# A nanobody against a YceI-like protein

The target was a lipid/polyisoprenoid-binding YceI-like domain-containing protein from Bacteroidota, possibly one domain of it.

Target sequence: MKKFLFYTLFFFVNSAMAQNWQPTTSSVSFKIKMLGVNIDGTLKGMKTNLKFASNEPISLSATIDAKSVNTSNSLRDKHLKEKEEFFQPDLFPVISMSSVSIQKTADSKYSGVFKITIKNVSKNLKIPFSFIEDAGKGMLIADFTLNRQDFKFGGDTPGMGDNVKVSILLNLAKN

Starting nanobody (VHH): QVQLQESGGGLVQPGGSLRLSCAASGTIIGSKVMGWYRQAPGKERELVASISIYFGINYAESVEGRFTISRDNVKNTLYLQMNSLKPEDTAMYYCRDFDSKSWGQGTQVTVSS

Computed backbone of the complex, before any changes:
């Protein structure tokens, strides 16, 4: 009688499918008061490094191009780029935001400590944000206020408010 | 508990306009990420527009330039102004509070000649 040794190789496929969220479109907008009037601005050129685990954000970082500043006024935008107290994009081409820690606070809601770097100044800010996911599409959304004087930005420019409101929106899709 | 009531839908000819409203209770629209979705028969529900807590606004590519999302924090009401309406805009339109994942009952928009 022939004995057949049957080796059954059980592949346990660990189907931790890599859930890669890829950026699609983004916006960075800000508001600041100037002589009592709200000035709206945008920044473009976002580049990201995003890490998710089990569909939760665990590490979020981005840069934006300082030269892209647009307040819909060419003279003001020239001053924001050229004057020493402002962006100086030839010396400091990017503004960065990198998570130090992220804590889930409710369904779709998070609080992160982010290191924000503007020119040569870095500050940690605690920023609430949302990650909203539906049918393979996602959004990262943050609304926060920063004080430009914490970054030594804009100095004692007459009539310029200290508080800057920021809205960041990043659309994502799964691979 | 969050309750959302959409209104302002109806039948309109191509090129026409409608303004949708979403009256909210149990939430403060000005403190939330809010959005409009739509669902046509046999299609998945899709995001049309969203507005963040401050001023972040996002539109679906198919409606950008024709639709405007806004809100009135005093009336606690979200709006969608829809201009230059097309037959492909025909759908049930829903208001959404993203924090609570709440949906309204919807309002029907029908664009036909």
């Amino acid at each position: 009688m022939k004995k057949f040794l049957f080796y059954t190789l059980f592949f346990f496929v660990n189907s931790a499918m890599a859930q890669n969220w890829q950026p699609t479109t983004s916006s960075v907008s800000f508001k600041i008061k100037m002589l009592g009037v709200n000035i709206d601005g945008t920044l473009k050129g976002m580049k990201t490094n995003l890490k998710f685990a089990s569909n939760e954000p665990i590490s979020l970082s981005a840069t934006i191009d300082a030269k892209s500043v647009n307040t819909s006024n060419s003279l003001r935008d020239k001053h924001l780029k050229e004057k020493e107290e402002f962006f100086q994009p030839d010396l400091f081409p990017v503004i960065s935001m990198s998570s130090v820690s992220i804590q889930k606070t409710a369904d779709s809601k998070y609080s992160g400590v982010f290191k924000i770097t503007i020119k040569n100044v870095s500050k940690n800010l605690k920023i609430p944000f949302s990650f909203i996911e539906d049918a393979g599409k996602g959004m990262l959304i943050a609304d926060f206020t920063l004080n430009r004087q914490d970054f030594k930005f804009g100095g004692d420019t007459p009539g310029m408010g200290d508080n800057v409101k920021v809205s960041i929106l990043l659309n994502l899709a799964k691979n | 508990q969050v309750q959302l009531q959409e209104s302002g839908g109806g039948l309109v000819q191509p090129g026409g306009s409608l303004r949708l409203s979403c009256a909210a209770s149990g939430t403060i629209i000005g403190s939330k990420v809010m959005g409009w979705y739509r669902q046509a028969p046999g299609k998945e529900r899709e995001l049309v527009a969203s507005i963040s807590i401050y001023f972040g606004i996002n539109y679906a590519e198919s409606v950008e330039g024709r639709f405007t999302i806004s809100r009135d924090n005093v009336k606690n009401t979200l709006y969608l102004q829809m201009n230059s309406l097309k037959p492909e805009d025909t759908a049930m339109y829903y208001c959404r509070d993203f924090d609570s994942k709440s949906w309204g009952q919807g309002t029907q928009v029908t664009v036909s000649s």

The site lay mostly on the target's strands, where the hydrophobic Ile132, Met139, Ile141 and Leu169 sat among polar residues such as Asp143, Ser167 and Asn171. The nanobody's CDR2 loop made most of the contacts, while CDR3 reached target Asp107, Lys109 and Ile132.

All structures and binding effects described here were computed, not measured. Residues are numbered sequentially along each chain, without an antibody numbering scheme. Every mutation was made in the nanobody and judged against the parent sequence, meaning the best design up to that point.

## CDR2 and the neighbouring CDR3 contacts

With Ile53Asp/Tyr54Phe/Phe55Pro/Lys101Pro, predicted binding deteriorated sharply, and the mutant could not be placed reliably on the target. In the parent, the backbones of Ile53 and Tyr54 hydrogen-bonded to target Asp143, that of Phe55 bonded to target Ser167, and Lys101 paired with target Asp107. An added acid near Asp143, the rigidity of proline or the lost charge pair could each have contributed.

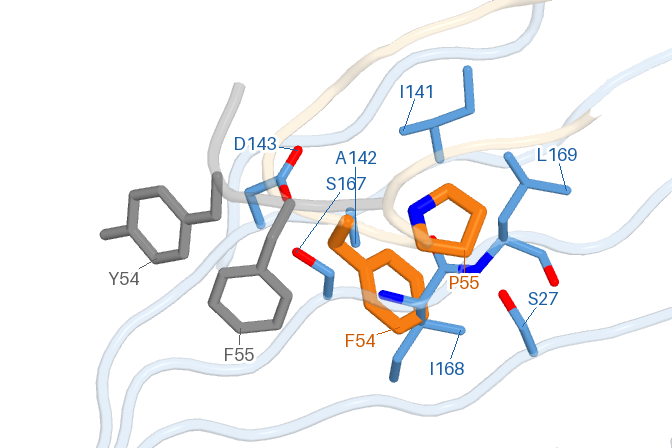
Tyr54Phe and Phe55Pro overlaid on the parent's pose near target Asp143, Ser167 and Leu169, with old side chains gray, new ones orange and target residues blue. Each close-up shows one of several predicted models, with close polar atoms joined by dashes; the description keeps to bonds found in a majority of the models.

The outcome of Phe98Tyr was a large predicted loss of binding. Phe98, in CDR3, had packed against target Ile132. An added hydroxyl can be costly beside a hydrophobic group, but no dependable complex emerged to show whether that mattered in this parent.

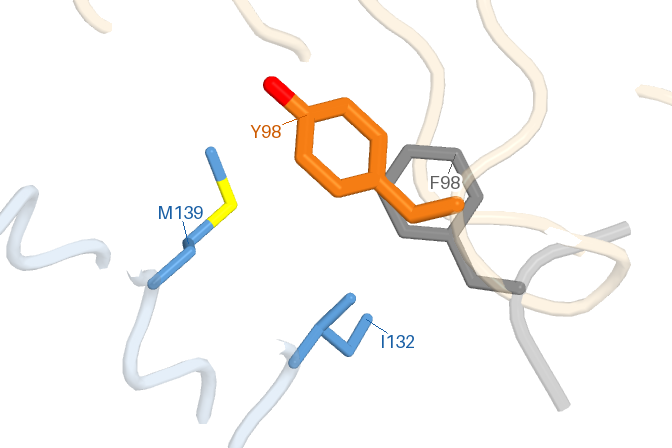
Phe98Tyr with target Ile132 and Met139.

The Ser52Thr mutant showed a steep drop in predicted affinity, and its position on the target was uncertain. Ser52, in CDR2, had hydrogen-bonded to target Asp143. Threonine retains the hydroxyl but adds a methyl group, so the result suggested a shortage of room.

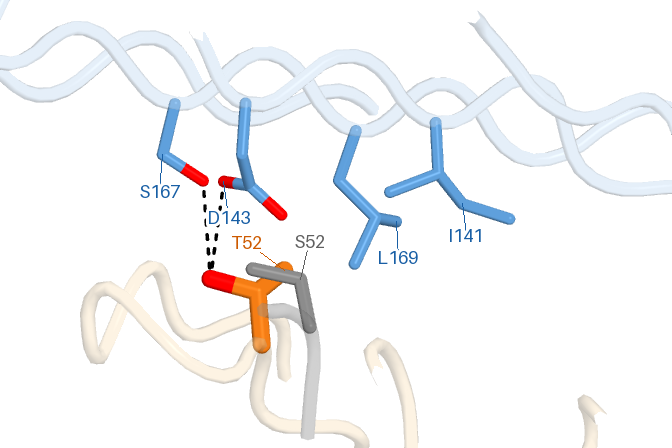
Ser52Thr among target Ile141, Asp143, Ser167 and Leu169.

After Tyr54Phe, modelled affinity was essentially unchanged. The new ring still lay against target Asp143, Phe144 and Lys165, and the backbone bond to Asp143 survived. Only the hydrogen bond to target Thr145 disappeared, which implied that the tyrosine hydroxyl contributed little. The parent sequence was retained.

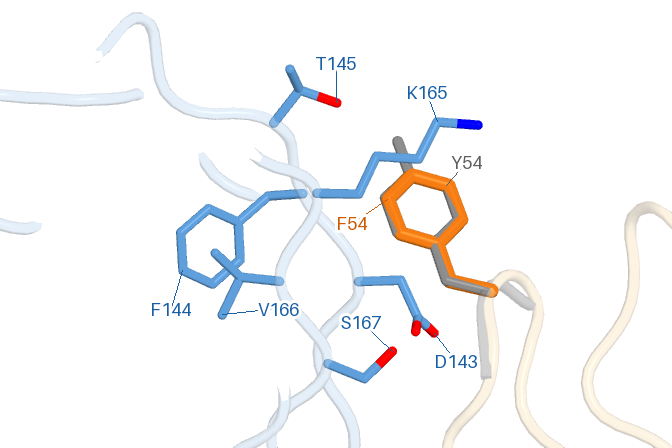
Tyr54Phe beside target Asp143, Phe144, Thr145 and Lys165.

With Asn58Leu, computed binding fell far below that of the parent. Asn58, in CDR2, had rested on target Leu169 and hydrogen-bonded to target Asn171. Leucine is similar in size but cannot make that side-chain bond. The mutant had no trustworthy binding arrangement, so the cause remained unsettled.

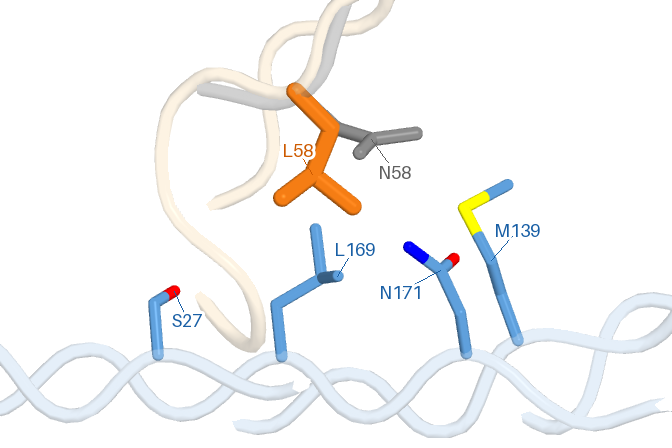
Asn58Leu overlaid on the parent's pose near target Ser27, Met139, Leu169 and Asn171.

Phe55Leu resulted in a clear loss of predicted binding. The phenylalanine had spread across target residues 29 to 31 and 165 to 167, with a backbone hydrogen bond to Ser167. Leucine kept only the contact with Lys31. Nanobody Ser52 gained a bond to target Ser167, but in this setting it apparently did not compensate.

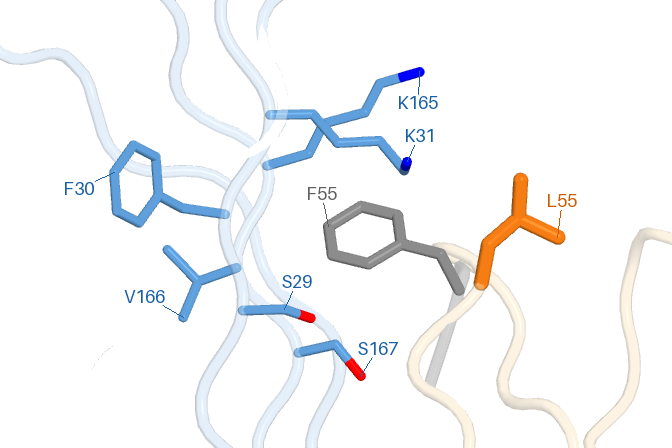
Phe55Leu with target Ser29, Phe30, Lys31, Lys165, Val166 and Ser167.

The Ser52Ile/Gly56Arg/Phe98Tyr/Lys101Ile mutant suffered a large loss of predicted affinity and yielded no credible complex. It removed the groups that had bonded to target Asp143 and Asp107, and put a long cation where Gly56 had only grazed target Ser167. It also contained Phe98Tyr, already unfavorable in this parent, so no single cause could be assigned.

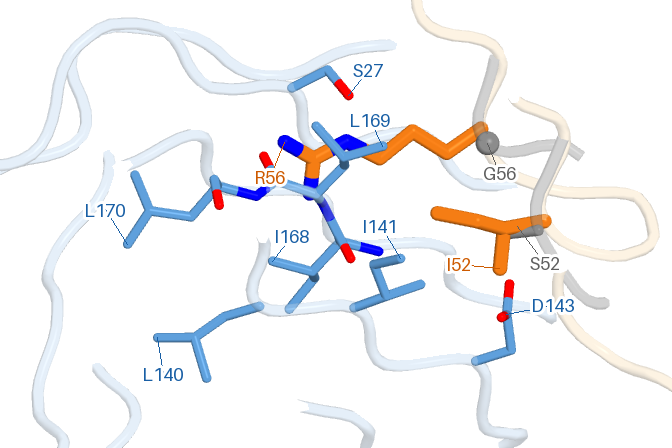
Gly56Arg and Ser52Ile overlaid on the parent's pose near target Ser27, Ile141, Asp143 and Leu169.

After Ser50Lys/Tyr54Asn/Asn58Val/Asp99Glu, expected affinity was greatly reduced, with no well-defined placement. Lysine added bulk and charge where Ser50 had brushed target Met139. The ring at 54 and the amide at 58 were gone, and the acid that had paired with target Lys109 was lengthened. These effects could not be separated.

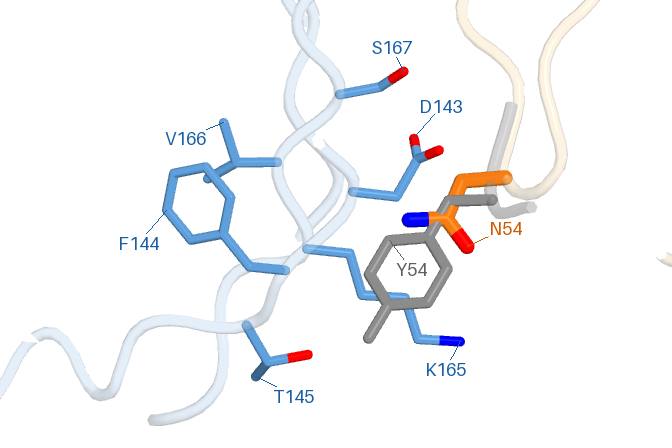
Tyr54Asn beside target Asp143, Phe144, Thr145 and Lys165.

## The CDR3 charges, CDR1 and adjoining CDR2 residues

With Asp99Ile, predicted binding deteriorated severely. Asp99, in CDR3, had both packed against target Lys109 and formed a salt bridge with it. Isoleucine offered packing surface without a charge, and the mutant found no convincing position on the target.

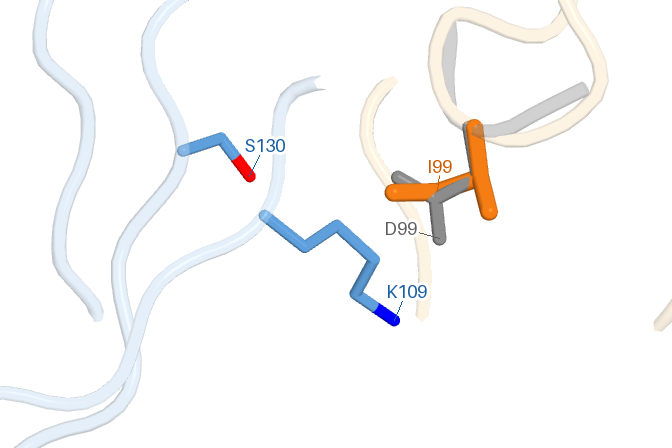
Asp99Ile overlaid on the parent's pose near target Lys109 and Ser130.

The outcome of Asp99Ala was a large loss of computed binding, again without a reliable complex. Since a small neutral side chain fared as poorly as a bulky one, the missing carboxylate opposite target Lys109 was a likelier explanation than crowding.

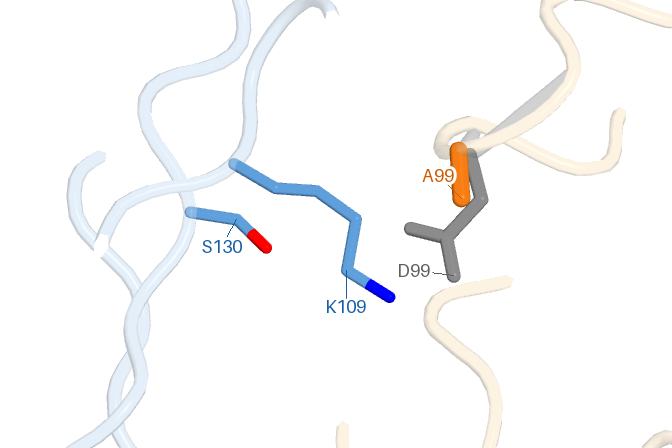
Asp99Ala overlaid on the parent's pose near target Lys109 and Ser130.

The Lys32Thr/Val33Ser/Tyr54Phe/Asn58Ile mutant had much lower predicted affinity, and its placement was unresolved. In CDR1, Lys32 had made no persistent target contact, whereas Val33 had packed on target Ile141. A polar serine facing that isoleucine, or the loss of Asn58's bond to target Asn171, might have been responsible. Tyr54Phe had been neutral alone.

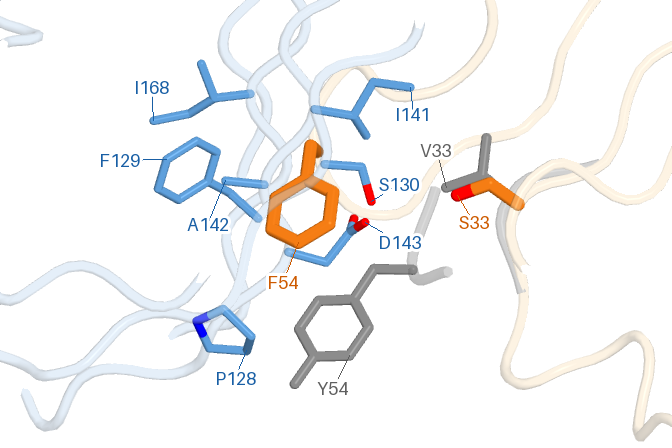
Tyr54Phe and Val33Ser overlaid on the parent's pose near target Ser130, Ile141 and Asp143.

Modelled affinity after Arg96Asp was sharply reduced, and no dependable complex formed. Arg96, at the base of CDR3, had no lasting contact with the target, so the contacts did not explain the result. The charge reversal might have repelled nearby target Asp134 or disturbed the loop itself.

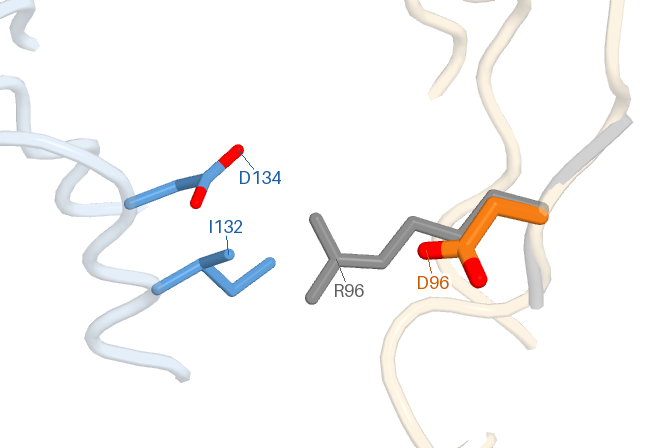
Arg96Asp overlaid on the parent's pose near target Ile132 and Asp134.

With Ser52Leu/Tyr54Val/Phe55Ile/Asn58His, computed binding fell far short of the parent's. Position 52 lost its hydroxyl for target Asp143, both CDR2 rings that had rested near target Lys165 became branched aliphatic groups, and an imidazole replaced the amide facing target Asn171. With no reliable structure, the loss could be attributed only to the whole set.

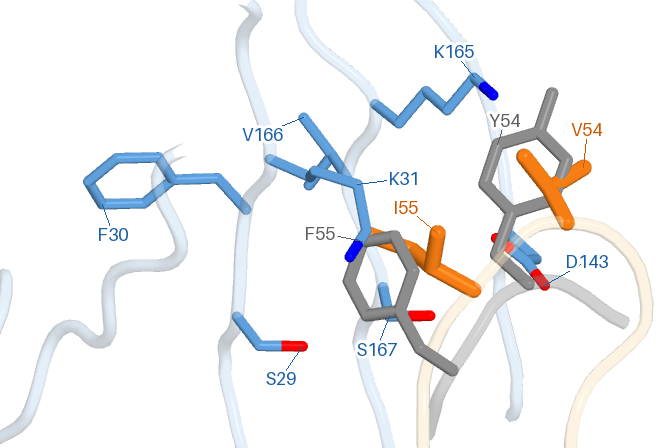
Phe55Ile and Tyr54Val with target Ser29, Lys31, Asp143, Lys165 and Ser167.

Val33Ala produced a large gain in predicted binding. Valine had packed on target Ile141, whereas alanine touched it only lightly. Elsewhere, nanobody Ser50 now packed on target Met139, Ser52 bonded to target Ser167, and framework Arg45 formed a salt bridge with target Asp134. Ile53 and Asp99 gave up their packing on target Asp143 and Lys109, respectively.

A plausible reading was that the smaller, still nonpolar side chain let the surrounding surfaces settle together more favorably. This mutant became the parent sequence.

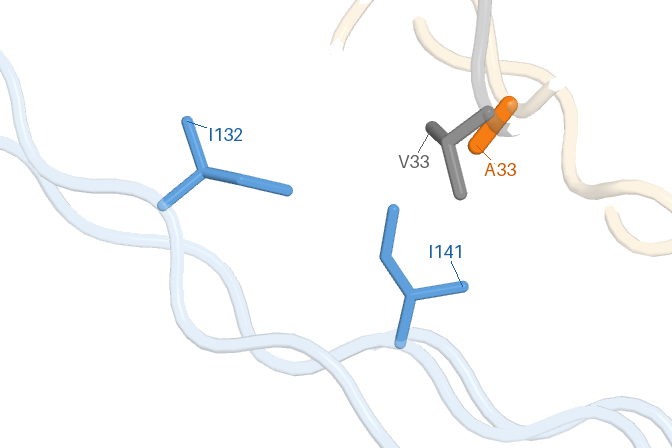
Val33Ala with target Ile132 and Ile141.

## The strand surface around target Leu169

On the Ala33 parent, Ser52Thr caused a large loss of predicted affinity. Threonine kept serine's hydrogen bonds to target Asp143 and Ser167 and its contact with Leu169, and also reached Ile141. Nanobody Arg96 even gained a salt bridge to target Asp134.

However, Ser50 lost its packing on target Met139, and Asn58 lost the packing and backbone hydrogen bond it made with target Thr25 in this parent. The extra methyl group appeared to be accommodated at its neighbours' expense.

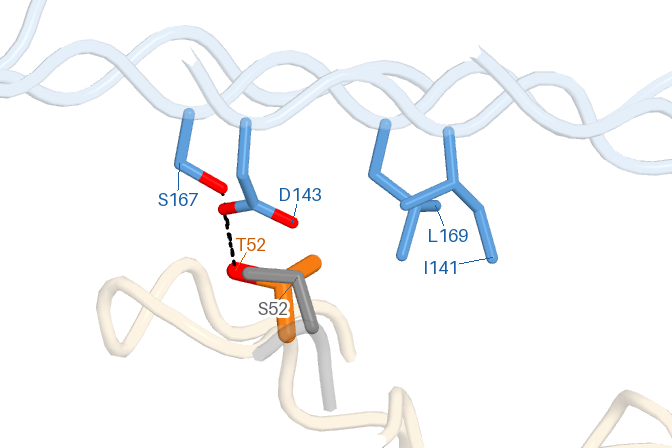
Ser52Thr in the Ala33 background, among target Ile141, Asp143, Ser167 and Leu169.

After Ser52Gln, expected affinity was greatly reduced. Glutamine kept the bond to target Asp143 and the contact with Leu169, and traded the bond to Ser167 for packing on Ile141 and bonds to the backbone of Ala142 and Ile168. Meanwhile, backbone-mediated hydrogen bonds broke between nanobody Phe55 and target Ser167, Ile57 and target Ser27, and Asn58 and target Thr25. The longer side chain seemed to dislodge the rest of CDR2, consistent with the losses in every mutant that enlarged position 52.

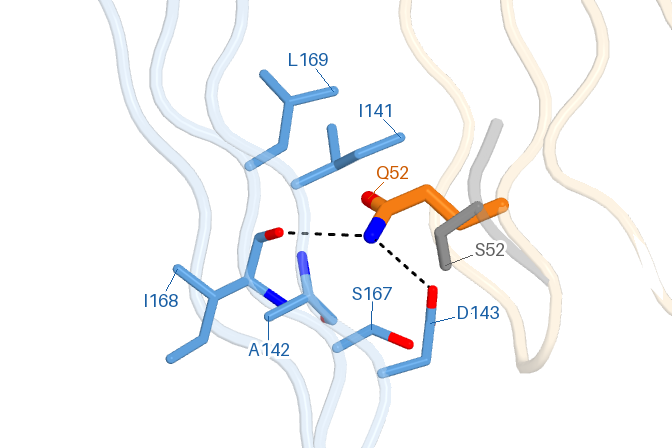
Ser52Gln with target Ile141, Ala142, Asp143, Ser167, Ile168 and Leu169.

With Tyr54Phe/Phe55Gly/Asn58Leu/Phe98Tyr, predicted binding improved over the parent, and all four mutations were carried forward. Leu58 exchanged asparagine's hydrogen bonds to target Thr25 and Asn171 for broader packing across Thr25, Ser26, Ser27, Met139, Leu169 and Asn171. Phe54 kept its ring contacts but no longer bonded to target Asp143 or Thr145. Gly55 made no persistent contact, and Tyr98 covered target Ile132, Met139 and Ile141 as phenylalanine had in this parent.

Nanobody Leu47 also reached target Asn171, while Lys101 gained a bond to target Ser108 and packing on Ile132. The Arg45 salt bridge, the Ser50 packing and a backbone bond from Gly56 to target Ser167 were lost.

No single mutation could take the credit. Asn58Leu and Phe98Tyr had each been strongly unfavorable in the starting nanobody, so their effects probably depended on Ala33, on the accompanying mutations, or on both.

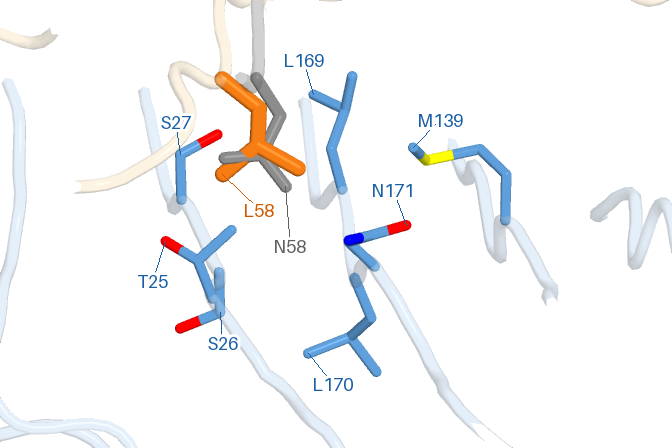
Asn58Leu with target Thr25, Ser26, Ser27, Met139, Leu169 and Asn171.

## The assembled interface

The best design overall carried Val33Ala/Tyr54Phe/Phe55Gly/Asn58Leu/Phe98Tyr. It was predicted to bind far better than the starting nanobody, and its interface was modelled with confidence.

Final nanobody: QVQLQESGGGLVQPGGSLRLSCAASGTIIGSKAMGWYRQAPGKERELVASISIFGGILYAESVEGRFTISRDNVKNTLYLQMNSLKPEDTAMYYCRDYDSKSWGQGTQVTVSS

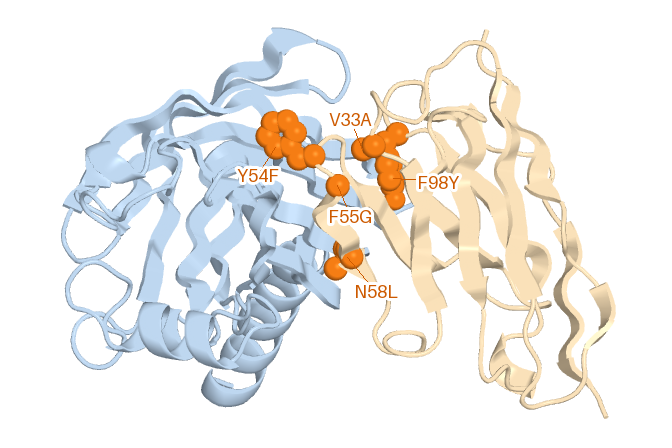
The whole final complex, with the target pale blue, the nanobody pale orange and side chains that differ from the start as orange spheres.

The predictions favored small side chains at two nanobody positions: alanine at 33, against target Ile141, and serine at 52, bonding to target Asp143 and Ser167. Around them, Leu47, Leu58 and Tyr98 covered the target's hydrophobic patch of Ile132, Met139, Ile141 and Leu169. Position 54 accepted either phenylalanine or tyrosine, and the backbones of Ile53 and Ile57 held CDR2 to target Asp143 and Ser27.

Complementary charges completed the modelled interface: Asp99 with target Lys109, Lys101 with target Asp107, and framework Glu44 with target Lys137. Of these, only Asp99 was tested alone.

The predictions argued against enlarging position 52, neutralizing position 99 or placing an acid at 96. Positions 55, 58 and 98 called for attention to context. Leucine at 55 was unfavorable in the starting nanobody, and Gly55, Leu58 and Tyr98 were favored only as part of a set, together with Phe54 and on the Ala33 background.